The target is an acyl carrier protein from Bacillota, a small, acidic protein of the kind that shuttles growing chains during fatty acid synthesis. Its binding site is mostly helical, with a few loop residues, and mixes exposed carboxylates with hydrophobic patches.

Target sequence: MVLEKVIELLAEYKECDSSEIKADSTFDELELDSLDTVDLLMSFEDEFNVQLEMSEEIKTVADIVAVIEKQLA

Starting nanobody: QVQLVESGGGSVQAGGSLRLSCAASGTIDSIKVMGWFRQAPGKEREGVAALLTSGGYTYYADSVKGRFTVSLDNAKNTVYLQMNSLKPEDTALYYCAALKRPFVRRFRESHVAYWGQGTQVTVSA

Backbone model:
């Protein structure tokens, strides 16, 4: 599912256990800056074959999952 | 599945220039980032320069910014590192690297999928 794959990609990027990442985790809590976010968005686009834009409304893992799911619908 | 073959290393006096080449072969469509790491004696391997193979983004370490240029020849699947204004502290074993994820802006060794054999660059004072 999208959430599980997003968490896997985040864990791969962060080099951490996927259990450390929750749907309500914020990018700030994960210590991800704007450069990290650019790299991660590109990897999500590649994985799901979608186009994603940065938005100030996207603050949590769940937020990005919702955007991806909406584009896949 | 991907092979990386480096060339162009050698010895040069400070202030000189060298150009490294890295030819990629195999399942190269899977490669999202190509770039260079280096390891000086007694130091950890560090990222030097990288590019997104689809274009748009590059990475340069602060210590080489303005002196080194990374570029890609898509027709030959070859990444280059043009090294100008070389300093003795640039002396290192230089490794070509390829990533299967587009992790170019935070260019980290742990994300490397394929490594070249390394080519020595020696810069004398």
């Amino acid at each position: 599912m999208v959430l599980e794959k997003v968490i896997e990609l985040l864990a791969e990027y962060k080099e951490c256990d996927s259990s450390e990442i929750k749907a309500d985790s914020t990018f700030d809590e994960l210590e991800l800056d704007s450069l990290d976010t650019v790299d991660l968005l590109m990897s999500f686009e590649d994985e799901f074959n979608v186009q994603l834009e940065m938005s100030e409304e996207i603050k949590t893992v769940a937020d990005i999952v919702a955007v991806i799911e909406k584009q896949l619908a | 599945q991907v092979q990386l073959v480096e060339s162009g290393g050698g010895s040069v006096q400070a202030g000189g220039s060298l150009r490294l080449s890295c030819a990629a072969s195999g399942t190269i469509d899977s490669i999202k980032v190509m770039g260079w790491f280096r390891q000086a004696p007694g130091k950890e391997r560090e990222g030097v320069a990288a590019l997104l193979t689809s274009g748009g983004y590059t990475y340069y370490a602060d210590s080489v910014k303005g002196r080194f240029t990374v570029s890609l020849d898509n027709a030959k699947n070859t990444v280059y590192l043009q090294m100008n204004s070389l300093k003795p502290e640039d002396t290192a074993l230089y490794y070509c690297a390829a990533l299967k994820r587009p992790f170019v802006r935070r260019f980290r060794e742990s994300h490397v999928a394929y490594w070249g054999q390394g080519t020595q660059v020696t810069v004398s004072a």

Numbering runs sequentially along each chain rather than following an antibody scheme. The structures are models, and every verdict on whether binding rises, falls or holds comes from computation, not measurement. Each trial is compared with the template, the best design so far.

What does phenylalanine do in place of the binder's Arg101? This CDR3 arginine lies against the target's Glu12 and forms salt bridges with it and Glu47. The variant ranks about the same, so the template stays. The ring rests on the target's Leu9 and Glu12, and these contacts, with small shifts elsewhere, may offset the lost charge pairs.

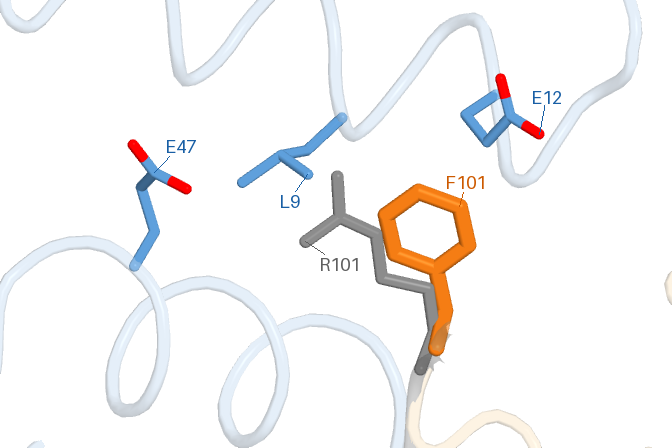
Phenylalanine in place of Arg101 near the target's Leu9, Glu12 and Glu47, with the old side chain gray, the new one orange and target residues blue. Dashes in these pictures mark polar contacts in a single prediction; some don't hold up in repeat predictions, and the text doesn't count them.

What about glutamine in place of Val104? The valine hydrogen-bonds through its backbone to the target's Asp39. Predicted binding is far weaker, and the model cannot place the variant reliably. Glutamine has the same backbone, so its polar side chain may be unsettling the loop.

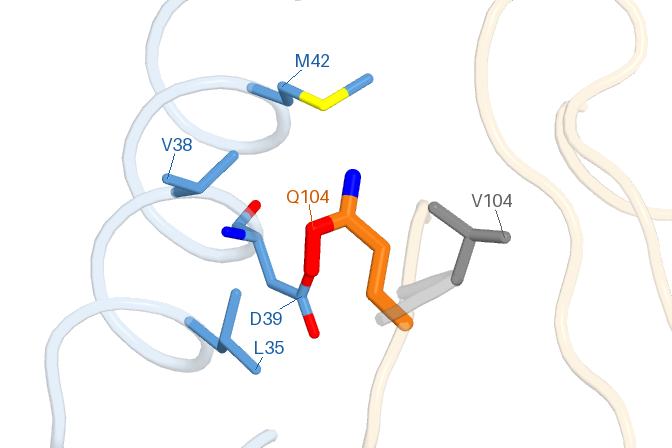
Glutamine in place of Val104, with the target's Leu35, Val38, Asp39 and Met42.

How does asparagine fare in place of His111? The histidine leans on the target's Tyr13 and hydrogen-bonds to its backbone. The design ranks worse, with an uncertain binding position. Asparagine can also form hydrogen bonds, but perhaps lacks the shape of the histidine ring.

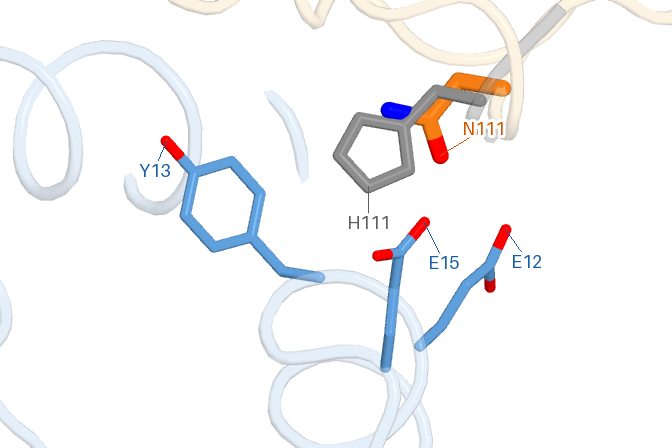
Asparagine in place of His111, with the target's Glu12, Tyr13 and Glu15.

What follows from proline in place of Phe103, which sits against the target's Tyr13, Asp39 and Ser43? Predicted binding is much weaker, and no dependable complex emerges. Proline removes a broad aromatic surface and constrains the backbone, and either could be responsible.

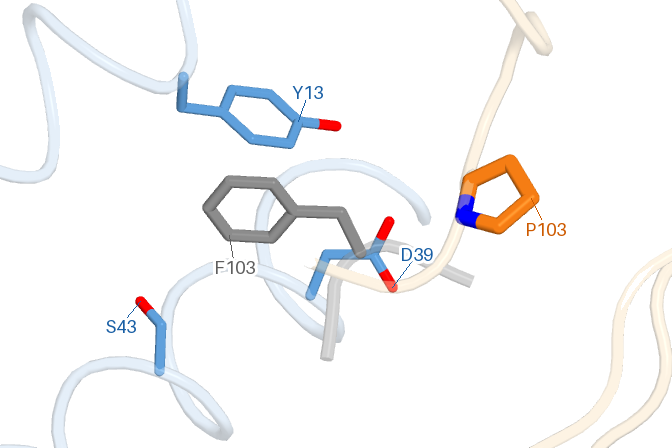
Proline in place of Phe103, laid onto the template's pose beside the target's Tyr13, Asp39 and Ser43.

Over in CDR2, what does isoleucine do in place of Tyr57? The tyrosine covers the target's Val38 and Met42. The ranking is essentially unchanged, and the substitution is not kept. Isoleucine makes no lasting contact, but the binder's Leu52 now meets Met42, while its Arg105 reaches Val38 and pairs with Asp39. These neighbors appear to compensate.

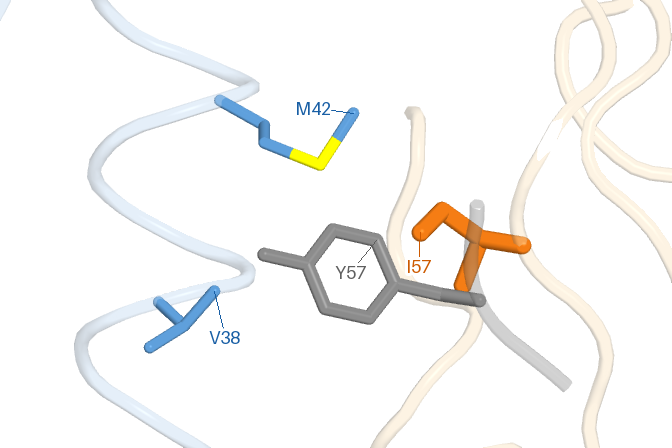
Isoleucine in place of Tyr57, with the target's Val38 and Met42.

What happens with aspartate in place of Arg101, isoleucine in place of Phe103, phenylalanine in place of Val104 and lysine in place of Arg105, all together? The old residues span the target from Glu12 and Tyr13 to Leu35 and Asp39. This design ranks far worse and has no trustworthy placement. An aspartate facing the target's Glu12 and Glu47 could be repelled, but the trial cannot single out a cause.

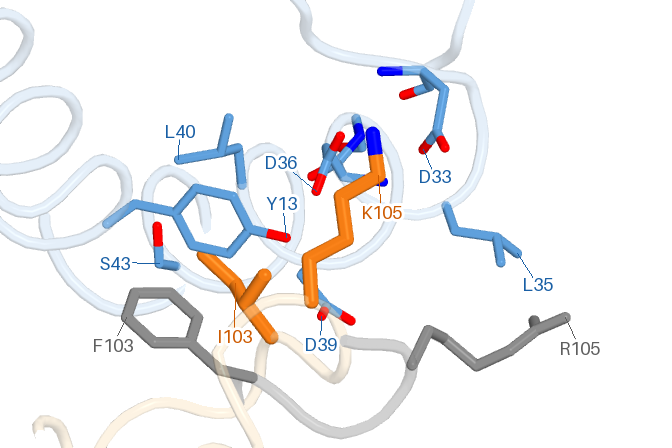
Lysine in place of Arg105 and isoleucine in place of Phe103, laid onto the template's pose near the target's Tyr13, Leu35, Asp39 and Ser43.

And leucine in place of Arg106? This arginine forms salt bridges with the target's Asp33 and Asp36, touches Leu35 and bonds through its backbone to Asp39. Predicted binding weakens, and the arrangement becomes uncertain. The likely cost is the loss of a positive charge among carboxylates.

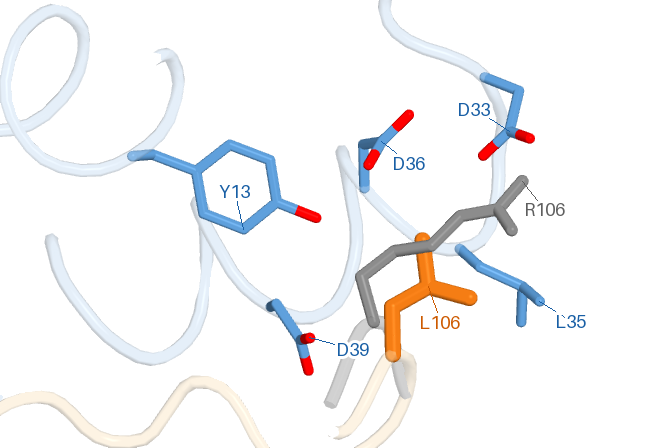
Leucine in place of Arg106, with the target's Asp33, Leu35, Asp36 and Asp39.

What comes of phenylalanine in place of Tyr57, which removes only the hydroxyl from the ring on the target's Val38 and Met42? The variant ranks better and becomes the template. Phe57 holds no steady contact, the binder's Leu52 and Arg105 gain the same contacts as with isoleucine, and its Lys32 loses a salt bridge to the target's Asp46. The contacts do not explain why phenylalanine outperforms isoleucine.

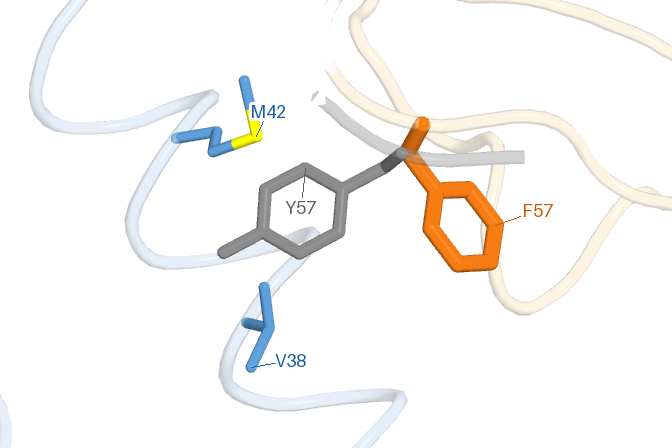
Phenylalanine in place of Tyr57, with the target's Val38 and Met42.

How does the design respond to tyrosine in place of both Leu52 and Pro102, phenylalanine in place of Arg105 and glutamine in place of Arg108? On the target, Leu52 touches Met42, and Pro102 touches Met42 and Ser43. Arg105 lies along Leu35, Val38 and Asp39, forming a salt bridge with the last, and Arg108 pairs with Asp36. Predicted binding is stronger, and all four substitutions are carried forward.

Tyr52 now covers the target's Val38 and Met42 and hydrogen-bonds to Asp39, while Tyr102 rests on Met42 and Asp46. Phe105 keeps the arginine's packing and backbone bond to Asp39, and Gln108 hydrogen-bonds to Glu15. Elsewhere in the binder, Lys32 regains Asp46, Phe57 reaches Val38, Phe103 trades Asp39 and Ser43 for Leu9, and Arg106 lets go of Asp33. Aromatic cover of the hydrophobic patch plausibly outweighs the lost salt bridges, though this trial credits no single substitution.

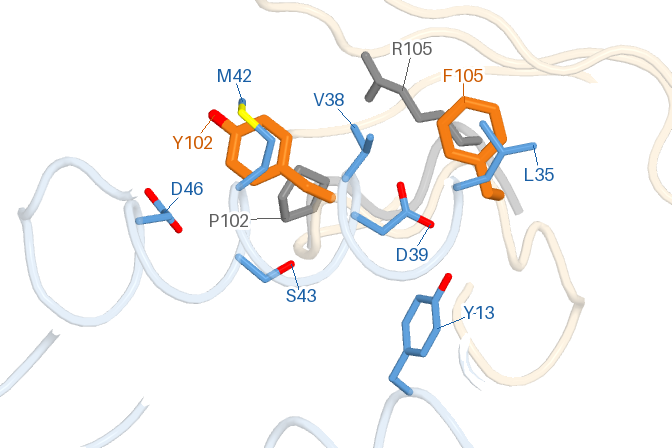
Phenylalanine in place of Arg105 and tyrosine in place of Pro102, with the target's Leu35, Val38, Asp39, Met42 and Asp46.

What does methionine do in place of Val104, whose link to the target is still the backbone bond to Asp39? It ranks better and gives a new template. The bond persists, no contact is added, and the binder's Phe103 leaves the target's Leu9, so the contacts offer no explanation. Taken with the glutamine result on an earlier template, this suggests that a nonpolar side chain suits the loop here.

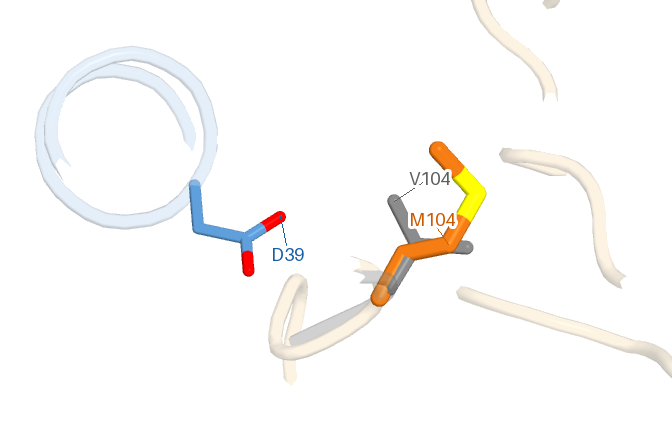
Methionine in place of Val104, with the target's Asp39.

What about serine in place of Phe103, asparagine in place of Met104, tyrosine in place of Arg106 and lysine in place of His111? In this template, Phe103 lies on the target's Glu12 and Tyr13, and Met104 bonds to Asp39. Arg106 touches Tyr13, bonds to the backbone of Glu31 and pairs with Asp36, while His111 only grazes the target. Predicted binding drops sharply, with no settled complex. Aromatic packing and a salt bridge are removed together, so the cause remains open.

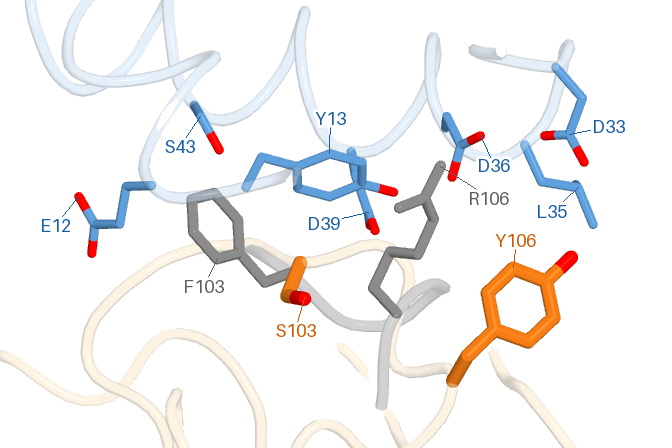
Tyrosine in place of Arg106 and serine in place of Phe103, laid onto the template's pose near the target's Glu12, Tyr13 and Asp36.

How does a design fare with lysine in place of both Tyr52 and Phe103, histidine in place of Met104 and tyrosine in place of Phe105? The old residues cover the target's Tyr13, Leu35, Val38 and Met42 and supply hydrogen bonds to Asp39. It ranks far worse, and the model cannot position it with confidence. Extra positive charge apparently does not make up for the altered packing, though the four effects cannot be separated.

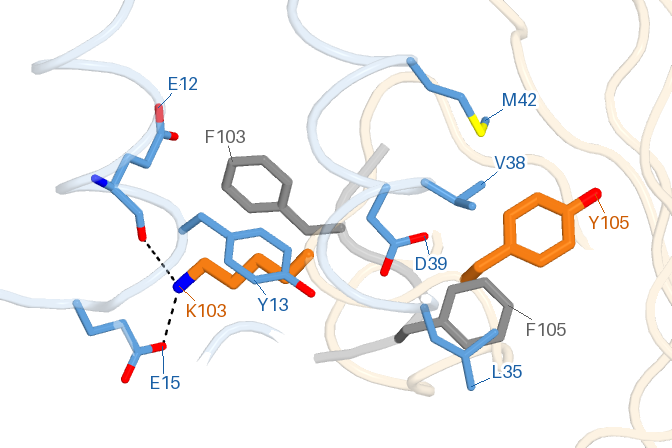
Tyrosine in place of Phe105 and lysine in place of Phe103, with the target's Tyr13, Leu35, Val38 and Asp39.

What happens with arginine, the starting residue, in place of Phe105? The ring lies across the target's Leu35, Val38 and Asp39. Predicted binding is far weaker. The arginine keeps the backbone bond to Asp39 and the contact with Leu35, but leaves Val38, touches Asp36 and forms a salt bridge with Asp33. In this template, covering the hydrophobic patch seems worth more than another charge pair.

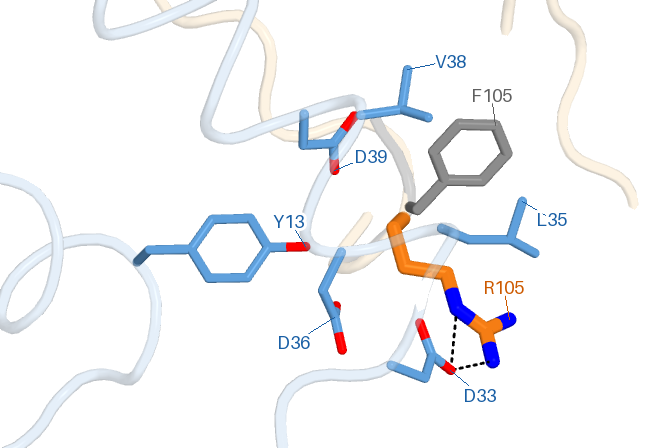
Arginine in place of Phe105, with the target's Asp33, Leu35, Asp36, Val38 and Asp39.

And tyrosine in place of His111, which lightly brushes the target's Glu12, Tyr13 and Glu15? The design ranks far worse and lacks a reliable placement. Such faint contacts do not account for the loss. Since smaller asparagine also fell short, histidine may have a particular role in shaping the loop.

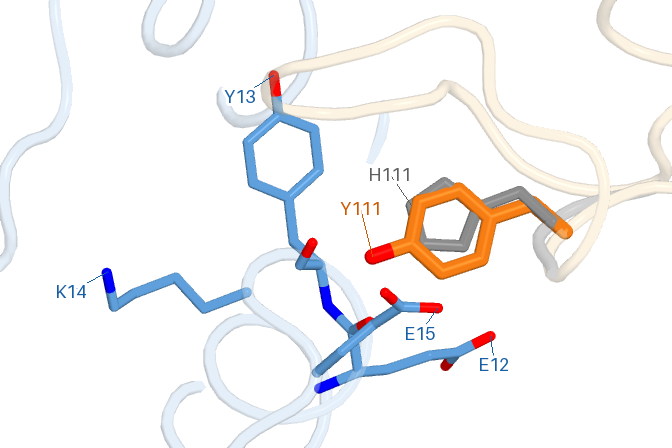
Tyrosine in place of His111, laid onto the template's pose beside the target's Glu12, Tyr13 and Glu15.

What does phenylalanine do in place of Tyr102, which rests on the target's Met42 and Asp46? Predicted binding falls steeply, and the complex is poorly defined. The hydroxyl makes no evident hydrogen bond to the target, so the contacts leave this unexplained. Perhaps it suits the polar surroundings of Asp46.

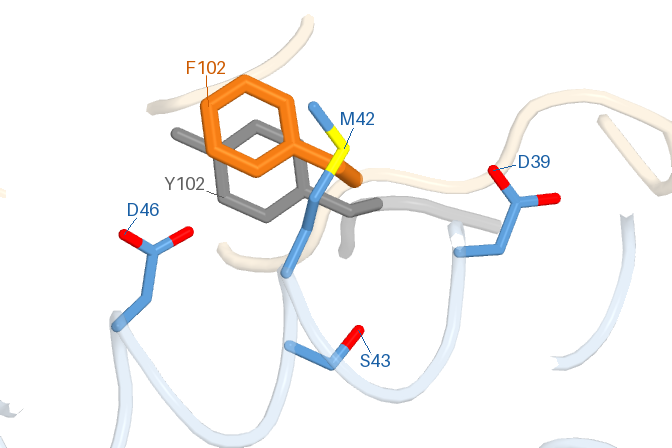
Phenylalanine in place of Tyr102, with the target's Asp39, Met42, Ser43 and Asp46.

What follows from tyrosine alone in place of Arg106, the partner of the target's Tyr13, Glu31 and Asp36? The variant ranks far worse, with no convincing placement. Tyrosine offers bulk and a hydrogen-bond donor, but probably cannot stand in for the salt bridge to Asp36.

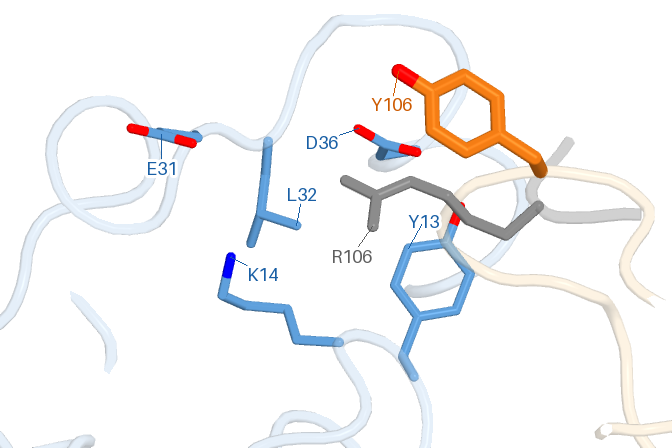
Tyrosine in place of Arg106, laid onto the template's pose near the target's Tyr13, Glu31 and Asp36.

How about asparagine in place of Arg106, facing those same target residues? Predicted binding is again much weaker, and the position is unresolved. Aliphatic, aromatic and small polar replacements have all ranked worse, which points to arginine's charge and reach.

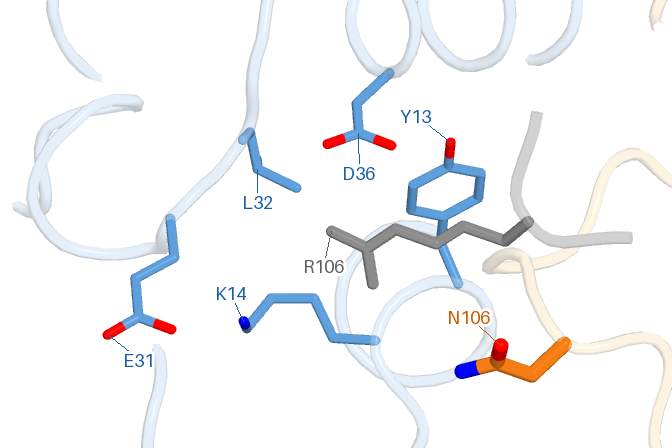
Asparagine in place of Arg106, laid onto the template's pose near the target's Tyr13, Glu31 and Asp36.

The best design overall is the template that gained Met104, which also carries Tyr52, Phe57, Tyr102, Phe105 and Gln108. It ranks far better than the starting nanobody, and its interface is predicted with confidence.

Final sequence: QVQLVESGGGSVQAGGSLRLSCAASGTIDSIKVMGWFRQAPGKEREGVAALYTSGGFTYYADSVKGRFTVSLDNAKNTVYLQMNSLKPEDTALYYCAALKRYFMFRFQESHVAYWGQGTQVTVSA

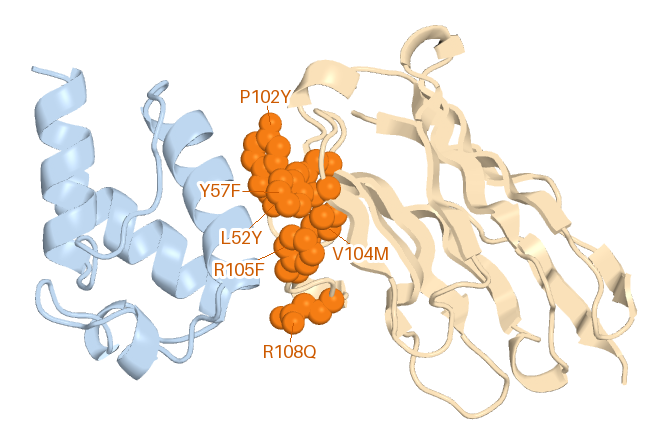
The whole final complex, with the target pale blue, the binder pale orange and side chains that differ from the start as orange spheres.

So what does this target want from a binder? The predictions favor aromatic cover over its Leu35, Val38 and Met42, supplied by the binder's Phe105 and Tyr102 alongside Tyr52 and Phe57, with Phe103 against the target's Tyr13. The target's Asp39 takes hydrogen bonds from Tyr52 and from the backbone at binder positions 104 and 105, with nonpolar methionine preferred at 104.

Positive charge is favored selectively. The binder's Arg106 should stay paired with the target's Asp36, whereas Arg101 could give way to phenylalanine in the starting design. Lys32, Gln108 and Ser110 add polar contacts that were never tested alone. The predictions argue against uncharged residues at binder position 106, proline at 103, glutamine at 104, arginine at 105 in the final setting, removing the hydroxyl of Tyr102, and replacing His111 with asparagine or tyrosine.